Client: The target is the TnsA endonuclease N-terminal domain-containing protein from a Clostridium species: MKSDKTKLDEKRCLGEGPDYTGFILARESGSIGTAVSVYDPIAGRKVELLSQGEAELFWIIRFWDGVKEIREQMMLAPEIVAEICTEFEFRRPSHILSTDLLVEYENGNMTAYSVKSDRSALFQPNLEPRKQRRILERQKIEQEYWRRHGAEFKIVFRTDLNPVYTRNVEAAMAFYDPRFVNSEEDMLKYLVAHKKIRIDMENGPVPYARLCRELPDIKARYRMALRDGNTGQIRLEGYYAEGN

The starting nanobody, numbered sequentially along its chain, is: QVQLVESGGGLVQAGGSLRLSCAVSGRTLSTLNMGWFRQAPGKEREFVAGIRKSGGSTYVADSAKGRFTISRDNAKNSVYLQMDSLKPEDTALYYCAANGPSPGLKIGGARTFDYWGQGTQVTVSS

Modelled complex:
Amino acid sequence: MKSDKTKLDEKRCLGEGPDYTGFILARESGSIGTAVSVYDPIAGRKVELLSQGEAELFWIIRFWDGVKEIREQMMLAPEIVAEICTEFEFRRPSHILSTDLLVEYENGNMTAYSVKSDRSALFQPNLEPRKQRRILERQKIEQEYWRRHGAEFKIVFRTDLNPVYTRNVEAAMAFYDPRFVNSEEDMLKYLVAHKKIRIDMENGPVPYARLCRELPDIKARYRMALRDGNTGQIRLEGYYAEGN
Amino acid sequence: QVQLVESGGGLVQAGGSLRLSCAVSGRTLSTLNMGWFRQAPGKEREFVAGIRKSGGSTYVADSAKGRFTISRDNAKNSVYLQMDSLKPEDTALYYCAANGPSPGLKIGGARTFDYWGQGTQVTVSS
């Protein structure tokens, strides 16, 4: 396991886009969870995530409107963490802390996310009181750190993630790069990934086979929207669970 | 800042109907994920219904499915809860909540919403 000094010397957390490297890499994690590597076609790089919950949340966020960058394992500046610990009378961490996901939006706003498996990660009735206190202090440190940087801080539980949404996003984003498009179904996934077509991603698998059969009608609606001065985006309201 | 004002509560006989309103100010409703919660005496605040921003999907708790409908009017910057076939068990203080979970995140507990109204009382007599 690499030391904090070695990680700093490697200039982790300092790159942008394809050059970004998080402070903790998947193979460096000591967690029992399953580390996951995914490819971000927008950033043009592998993203190394330390749990399935982080990977699921990554895909959910990747598809939100206005997301500019998603940075995994963003280190917290240790001098600022030390100031927070002094002010709040917390025990100083022995290692540099990092936030699971830092999201920067096109408008410049930022939100930091800590991902937990479920609510028991915050409180366990039989946990030694000192260990329970350290869990709460760590959350407070991250919250205060990001507050000082003008960012929101949120805790997300994997049990609150919608796996249907995650799978729909992952399926569409696999065709974000047009070089992988080889069929009408691939083309529809490309259009969904680029937000040219908006469809219900939450209430069931996207019905690509049905959409392919209705493609001429969809194309006609798209042409009409362009003639009417729309921005070249259409909504497919009749393709969500209500219509079955 | 977002401000929420509920109205439309009151006393109603079992089997009756009420429509709750939530007026939203400070932000455009189309940018907000909205929800209704309720709290009966001695119980925790529980989710009733939610609606995603920009004409998104609606969600209704199992205890209210088929009886309650959430809707929005972006022009009036307001969210509504139509409550039909009311039961005494529906008696509670009803809260409007704003800026809830984004798409892909389940609408779960109260802690996932940022802004809250003061509540409007609904009392269902038998």
């Amino acid at each position: 396991m690499k030391s904090d000094k070695t990680k700093l010397d490697e200039k982790r957390c300092l790159g942008e886009g394809p050059d970004y490297t998080g402070f903790i890499l998947a193979r460096e994690s000591g967690s029992i969870g399953t580390a996951v590597s995914v490819y971000d076609p927008i950033a043009g790089r592998k993203v190394e995530l330390l749990s399935q919950g982080e990977a699921e949340l990554f895909w959910i966020i990747r598809f939100w409107d206005g997301v500019k960058e998603i940075r995994e394992q963003m280190m917290l500046a240790p001098e600022i963490v030390a100031e927070i610990c002094t002010e709040f009378e917390f025990r100083r961490p022995s290692h540099i802390l990092s936030t699971d996901l830092l999201v920067e939006y096109e408008n410049g706003n930022m939100t930091a996310y800590s991902v937990k498996s479920d609510r028991s990660a915050l409180f366990q009735p039989n946990l030694e009181p000192r260990k329970q206190r350290r869990i709460l202090e760590r959350q407070k440190i991250e919250q205060e750190y990001w507050r000082r940087h003008g960012a929101e801080f949120k805790i997300v539980f994997r049990t609150d993630l919608n796996p249907v949404y995650t799978r729909n996003v992952e399926a569409a984003m696999a065709f974000y790069d047009p070089r992988f498009v080889n069929s009408e179904e691939d083309m529809l996934k490309y259009l969904v990934a680029h937000k040219k077509i908006r469809i219900d991603m939450e209430n069931g698998p996207v019905p690509y086979a049905r959409l392919c059969r209705e493609l001429p009608d969809i194309k006609a609606r798209y042409r009409m929207a362009l003639r009417d001065g729309n921005t070249g985006q259409i909504r497919l309201e009749g393709y969500y669970a209500e219509g079955n | 800042q977002v401000q929420l004002v509920e109205s439309g509560g009151g006393l109603v006989q079992a089997g009756g109907s009420l429509r709750l309103s939530c007026a939203v100010s400070g932000r455009t409703l189309s940018t907000l994920n909205m929800g209704w919660f309720r709290q009966a005496p001695g119980k925790e605040r529980e989710f009733v219904a939610g609606i995603r921003k920009s004409g998104g999907s609606t969600y209704v708790a199992d205890s209210a499915k088929g009886r309650f409908t959430i809707s929005r009017d972006n022009a009036k910057n307001s969210v509504y809860l139509q409550m039909d076939s009311l039961k005494p068990e529906d008696t509670a203080l009803y809260y409007c909540a704003a800026n809830g979970p984004s798409p892909g995140l389940k609408i779960g507990g109260a802690r996932t919403f940022d802004y809250w109204g003061q509540g409007t009382q609904v009392t269902v007599s038998s």

Consultant: Every structure and binding outcome here is a computed prediction, not a laboratory measurement.

Client: Where does the variant with S102→I and G104→L land relative to the starting nanobody, our first template?

Consultant: Far below it in predicted binding. In the template's CDR3, S102 rests against target W64, while the G104 backbone hydrogen-bonds to target N162 and E202. The variant has no reliable placement. Larger side chains may crowd this close approach, though either mutation could be responsible.

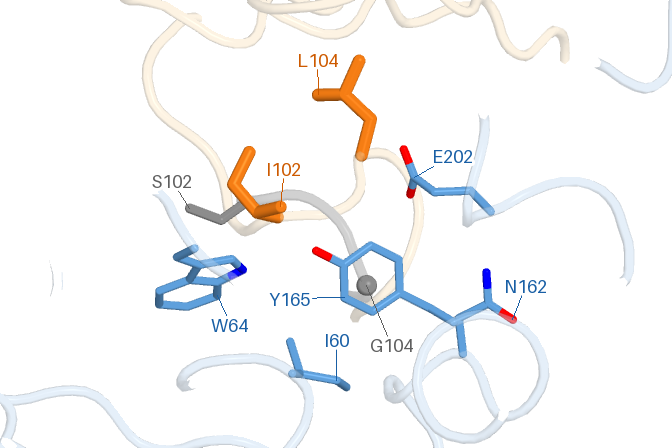
S102→I and G104→L are overlaid on the template's pose, with old side chains gray, new ones orange and target residues, including W64, N162 and E202, blue. Dashes in these pictures mark polar contacts in a single prediction; the discussion ignores those that don't recur across predictions.

Client: Does the variant with Y59→F and F113→Y retain less affinity than the template?

Consultant: No, it is predicted to hold more, and becomes the template. Losing the hydroxyl at CDR2 position 59 turns a hydrogen bond with target E202 into a packing contact. Binder position 113 has no consistent target contact before or after. These contacts don't clearly explain the gain.

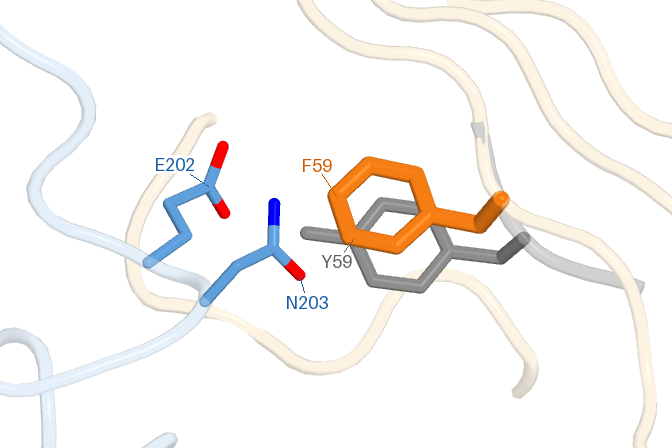
Y59→F is shown beside target E202 and N203.

Client: Rate R52→Y with R111→I: helps, hurts, or neutral?

Consultant: It hurts predicted binding badly. Binder R52 forms a salt bridge with target E202, which tyrosine cannot reproduce, and binder R111 lies against the similarly charged target R119. Isoleucine might ease that repulsion, but the variant cannot be placed with confidence. Losing the R52 salt bridge is one plausible cause.

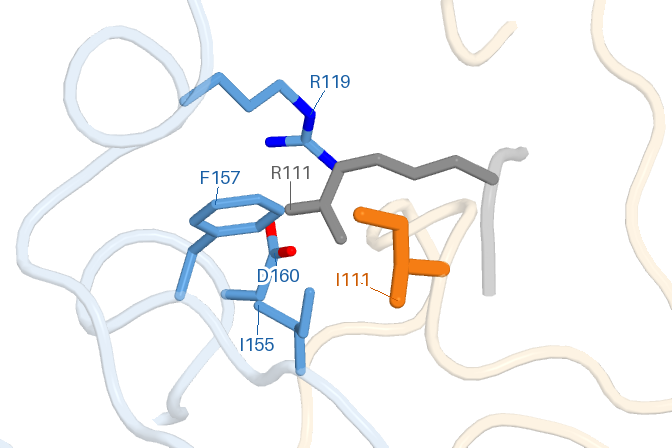
R111→I is shown with target R119, I155, F157 and D160.

Client: Does R52→K with P103→L strengthen or weaken the complex?

Consultant: It greatly weakens the modelled complex, leaving no dependable pose. Binder P103 packs against target Y165 and hydrogen-bonds through its backbone to target W64. Leucine removes the ring that may hold this turn in shape. Lysine keeps the charge of R52, but its shorter reach could suit target E202 less well.

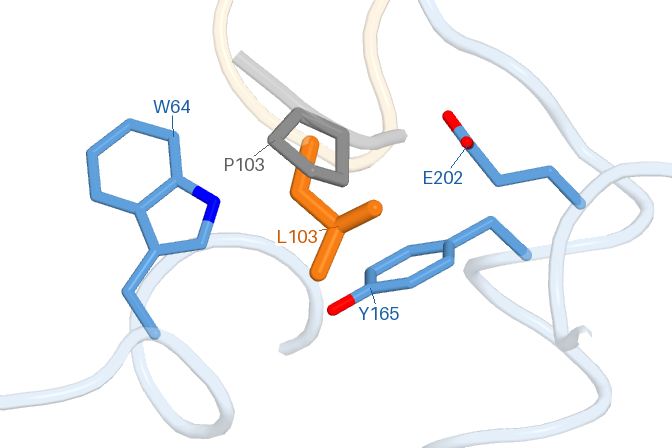
P103→L is shown among target W64, Y165 and E202.

Client: Where does the variant with G55→S and G104→R land?

Consultant: Far below the template, by prediction. Binder G55 in CDR2 only grazes target R235, whereas G104 makes the backbone bonds to target N162 and E202. No convincing pose emerges. A long arginine may not fit where glycine sits, although the serine could also contribute.

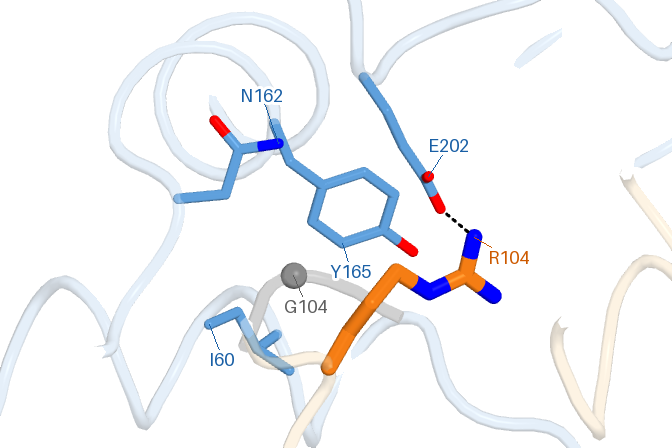
G104→R is shown near target I60, N162, Y165 and E202.

Client: Does the variant with P103→I and K106→F retain less affinity?

Consultant: Yes, much less is predicted. Binder K106 lies along target D160 and L161, pairs backbone to backbone with D160, and hydrogen-bonds to the target T159 backbone. Phenylalanine has no side-chain donor, and isoleucine replaces the proline ring beside target Y165. Either loss could explain why the variant's placement is uncertain.

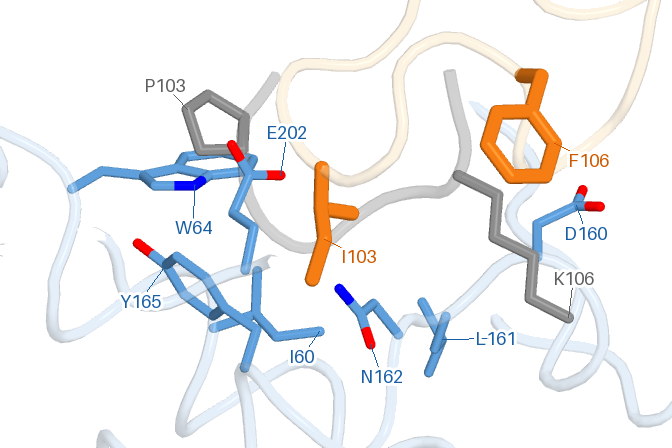
P103→I and K106→F are overlaid on the template's pose near target W64, D160, L161 and Y165.

Client: How would you rate F59→L with R111→V?

Consultant: It hurts predicted binding, so the template stays. Binder L59 loses the packing that phenylalanine has with target E202, and the G104 backbone bond to E202 also goes. Binder V111 trades the like-charge contact with target R119 for packing against target F157. That looks chemically favorable, but apparently does not offset the losses.

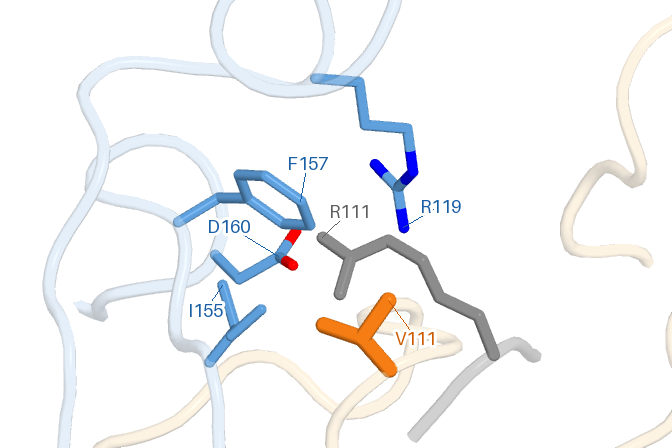
R111→V is shown with target R119, I155, F157 and D160.

Client: Does R111→Y with T112→N strengthen or weaken the complex?

Consultant: It strengthens the predicted complex, and both mutations carry forward. Binder Y111 packs against target F157, replacing a positive charge near target R119 with an aromatic contact. Binder T112 only brushes target D160, and N112 brushes I155 and V156 as well. Elsewhere, binder D114 gains a salt bridge with target K154, while G104 loses its bond to target E202. The new packing and charge pairing may explain the gain, but neither mutation is isolated.

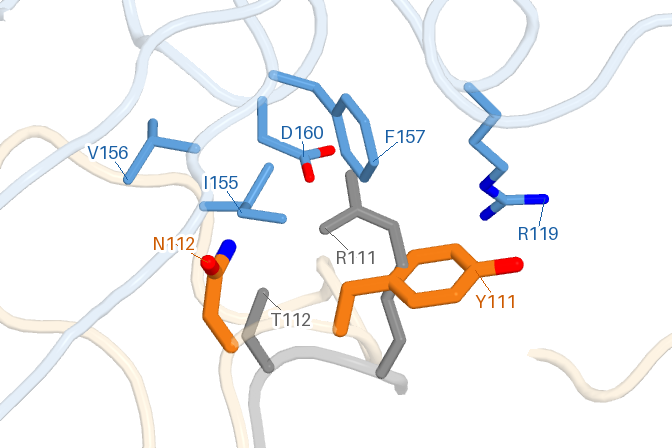
R111→Y and T112→N are shown beside target R119, I155, V156, F157 and D160.

Client: Where does Y111→I with N112→D land relative to this template?

Consultant: Below it in predicted binding. Neither new residue keeps a steady target contact, so the packing against target F157 disappears. Binder D114 loses its salt bridge with target K154, and binder L105 leaves target L161. Binder F59 and G104 regain contact with target E202, seemingly too little compensation. Aspartate may also be unwelcome near the acidic target D160.

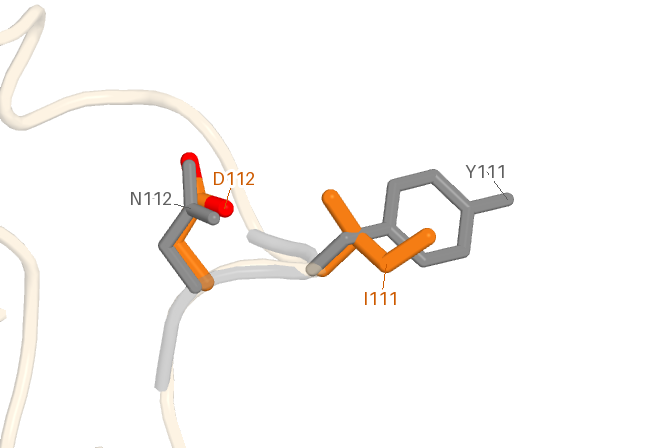
Y111→I and N112→D are shown with the template overlaid on the variant's pose.

Client: Does the variant with P101→G and K106→R retain less affinity?

Consultant: No, it is expected to hold more, and is the new template. Binder R106 preserves lysine's contacts and adds a hydrogen bond to the target L161 backbone, consistent with arginine's broader array of donors. Binder P103 gains packing against target W64, G104 recovers its bond to target E202, and N112 bonds to the target D160 backbone, although L105 loses contact with target L161. Binder position 101 has no steady contact either way, but glycine might let the loop settle differently, so both mutations may contribute.

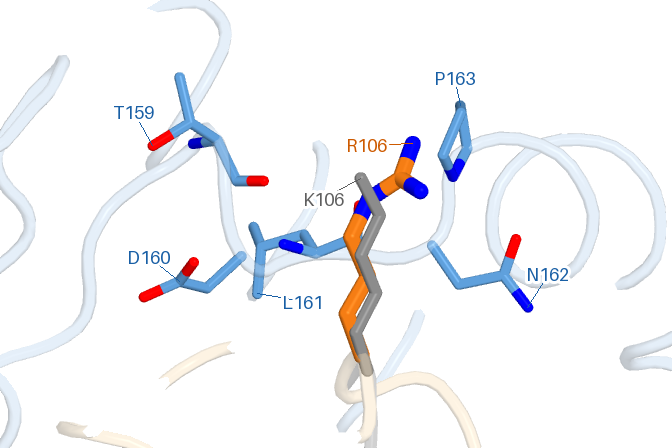
K106→R is shown along target T159, D160, L161, N162 and P163.

Client: Does L105→I with D114→N help, hurt, or make no difference?

Consultant: It hurts severely in the prediction. Binder position 105 still packs against target W64, but neutral N114 merely skims target E152 and K154, losing the salt bridge. Also gone are the packing of binder P103 against target E202, that of R106 against target L161, and the N112 bond to target D160. The lost charge or isoleucine's branching near the backbone may shift the loop, conservative as both mutations look.

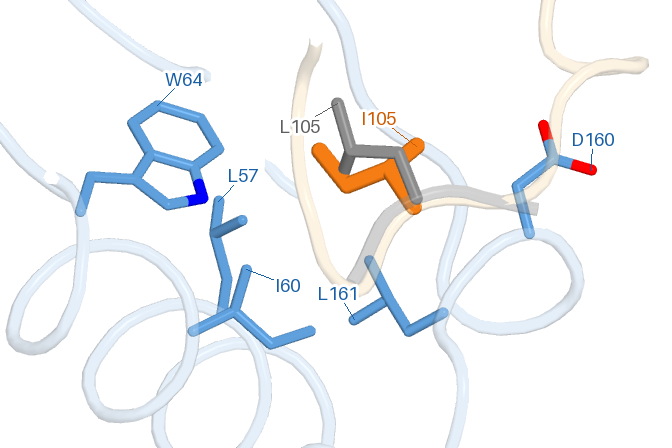
L105→I is shown among target L57, I60, W64, D160 and L161.

Client: Does S102→T with G104→P strengthen or weaken the complex?

Consultant: It sharply weakens predicted binding, and no trustworthy pose results. Proline restricts the backbone and lacks an amide hydrogen, which could disrupt the bonds that binder G104 makes to target N162 and E202. Threonine also adds a branch where binder S102 meets target W64.

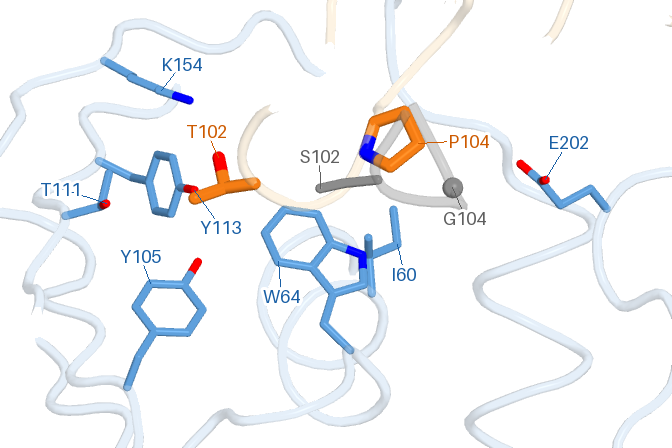
S102→T and G104→P are overlaid on the template's pose, with target residues including I60, W64 and E202.

Client: Where does the variant with L105→G and Y111→W land?

Consultant: Far below the template in computed binding. Binder L105 packs against target W64, and binder Y111 against target I155 and F157. Glycine removes the first hydrophobic side chain, while tryptophan may be too bulky for the second site. With the variant's placement unresolved, both explanations remain tentative.

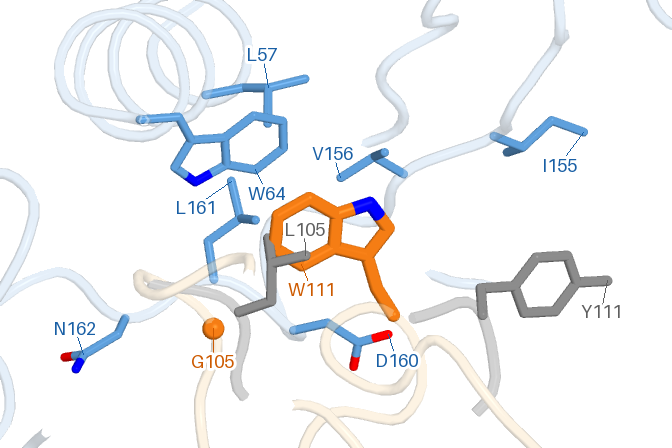
L105→G and Y111→W are shown with target residues including W64, I155 and L161.

Client: Does the variant with S102→A and G104→R retain less affinity?

Consultant: Yes, far less is expected, and it has no reliable pose. Alanine is a modest change beside target W64. Arginine again replaces the glycine that bonds to target N162 and E202. Its poor showing with a different partner mutation makes G104→R the likelier cause.

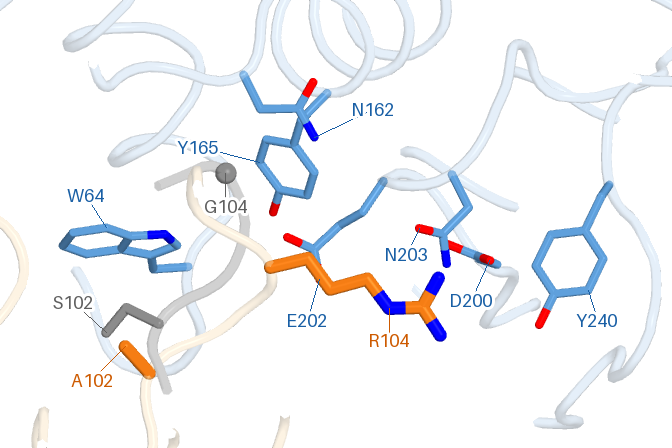
S102→A and G104→R are overlaid on the template's pose near target W64, N162, Y165 and E202.

Client: Rate G104→T with G109→F: helps, hurts, or neutral?

Consultant: It hurts predicted binding greatly, leaving the pose uncertain. Even threonine may be too large for the close backbone approach of binder G104 to target N162. Binder G109 only lightly touches target D160, but phenylalanine there could crowd or reshape the loop.

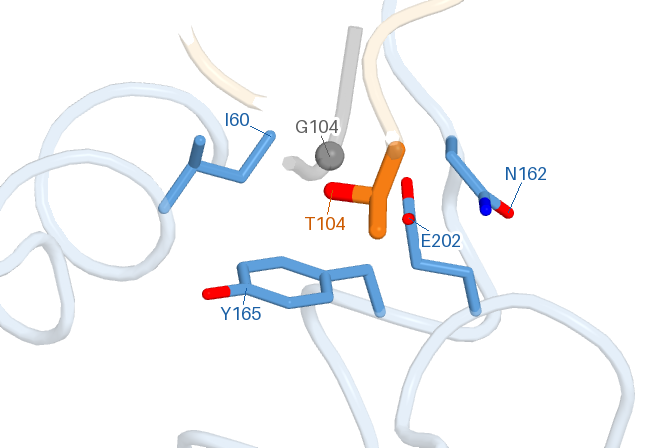
G104→T is overlaid on the template's pose beside target I60, N162, Y165 and E202.

Client: Does R52→H with Y111→V strengthen or weaken the complex?

Consultant: It weakens the modelled complex by a wide margin. Binder H52, shorter than arginine and mostly neutral, loses the salt bridge with target E202. Binder V111 packs against target K154 and V156 instead of I155 and F157. Binder P103 also loses its packing against target E202, and N112 its bond to target D160. Both mutated sites appear to suffer.

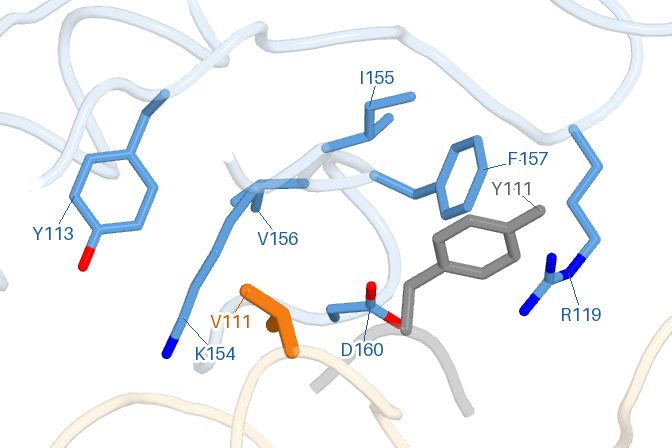
Y111→V is shown with target residues including K154, I155, V156 and F157.

Client: Where does the variant with G104→L and G109→I land?

Consultant: Far below the template in predicted binding, without a credible pose. Bulky hydrophobic residues replace one binder glycine bonded to target N162 and E202 and another grazing target D160. The loop probably needs the space or backbone freedom that glycine provides at one or both positions.

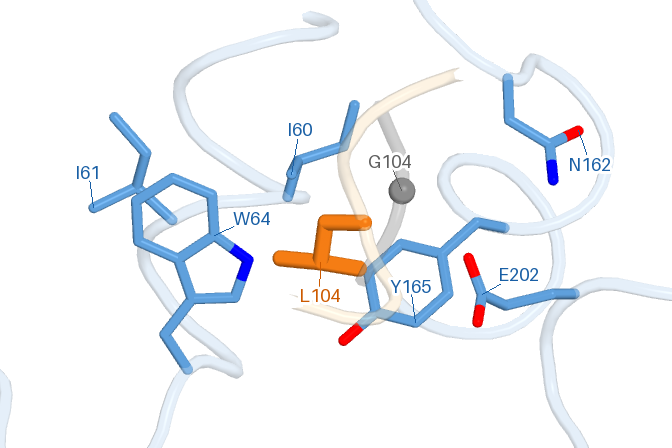
G104→L is overlaid on the template's pose near target I60, W64, N162, Y165 and E202.

Client: Which design is best overall?

Consultant: The current template, carrying Y59→F, P101→G, K106→R, R111→Y, T112→N and F113→Y. It is predicted to bind far better than the start, with a confidently modelled interface. Its sequence is: QVQLVESGGGLVQAGGSLRLSCAVSGRTLSTLNMGWFRQAPGKEREFVAGIRKSGGSTFVADSAKGRFTISRDNAKNSVYLQMDSLKPEDTALYYCAANGGSPGLRIGGAYNYDYWGQGTQVTVSS

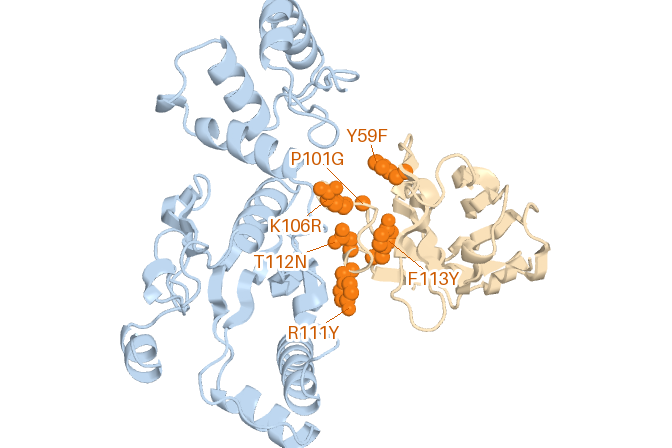
The whole final complex shows the target in pale blue and the binder in pale orange, with side chains that differ from the start as orange spheres.

Client: What does this target want from a binder?

Consultant: The predictions favor a CDR3 that combines packing against aromatic residues with backbone hydrogen bonds. Binder S102, P103 and L105 gather around target W64, with P103 also meeting target Y165 and E202. Glycine at 104 bonds to target N162 and E202. Arginine at 106 engages the target backbone from T159 to L161, and neutral asparagine at 112 joins it at D160.

They also favor tyrosine at 111 against target I155 and F157, and complementary charges: binder R52 with target E202, and binder D114 with target K154. Binder F59, G101 and Y113 arrive in improved variants, but have no clear contact role in the final interface.

Above all, the predictions argue against replacing G104, since every variant that does so loses a reliable pose. They also discourage replacing P103 or L105, removing the charges at 52, 106 or 114, and exchanging Y111 for an aliphatic residue or tryptophan. Because the mutations all come in pairs, each single-position preference remains an inference.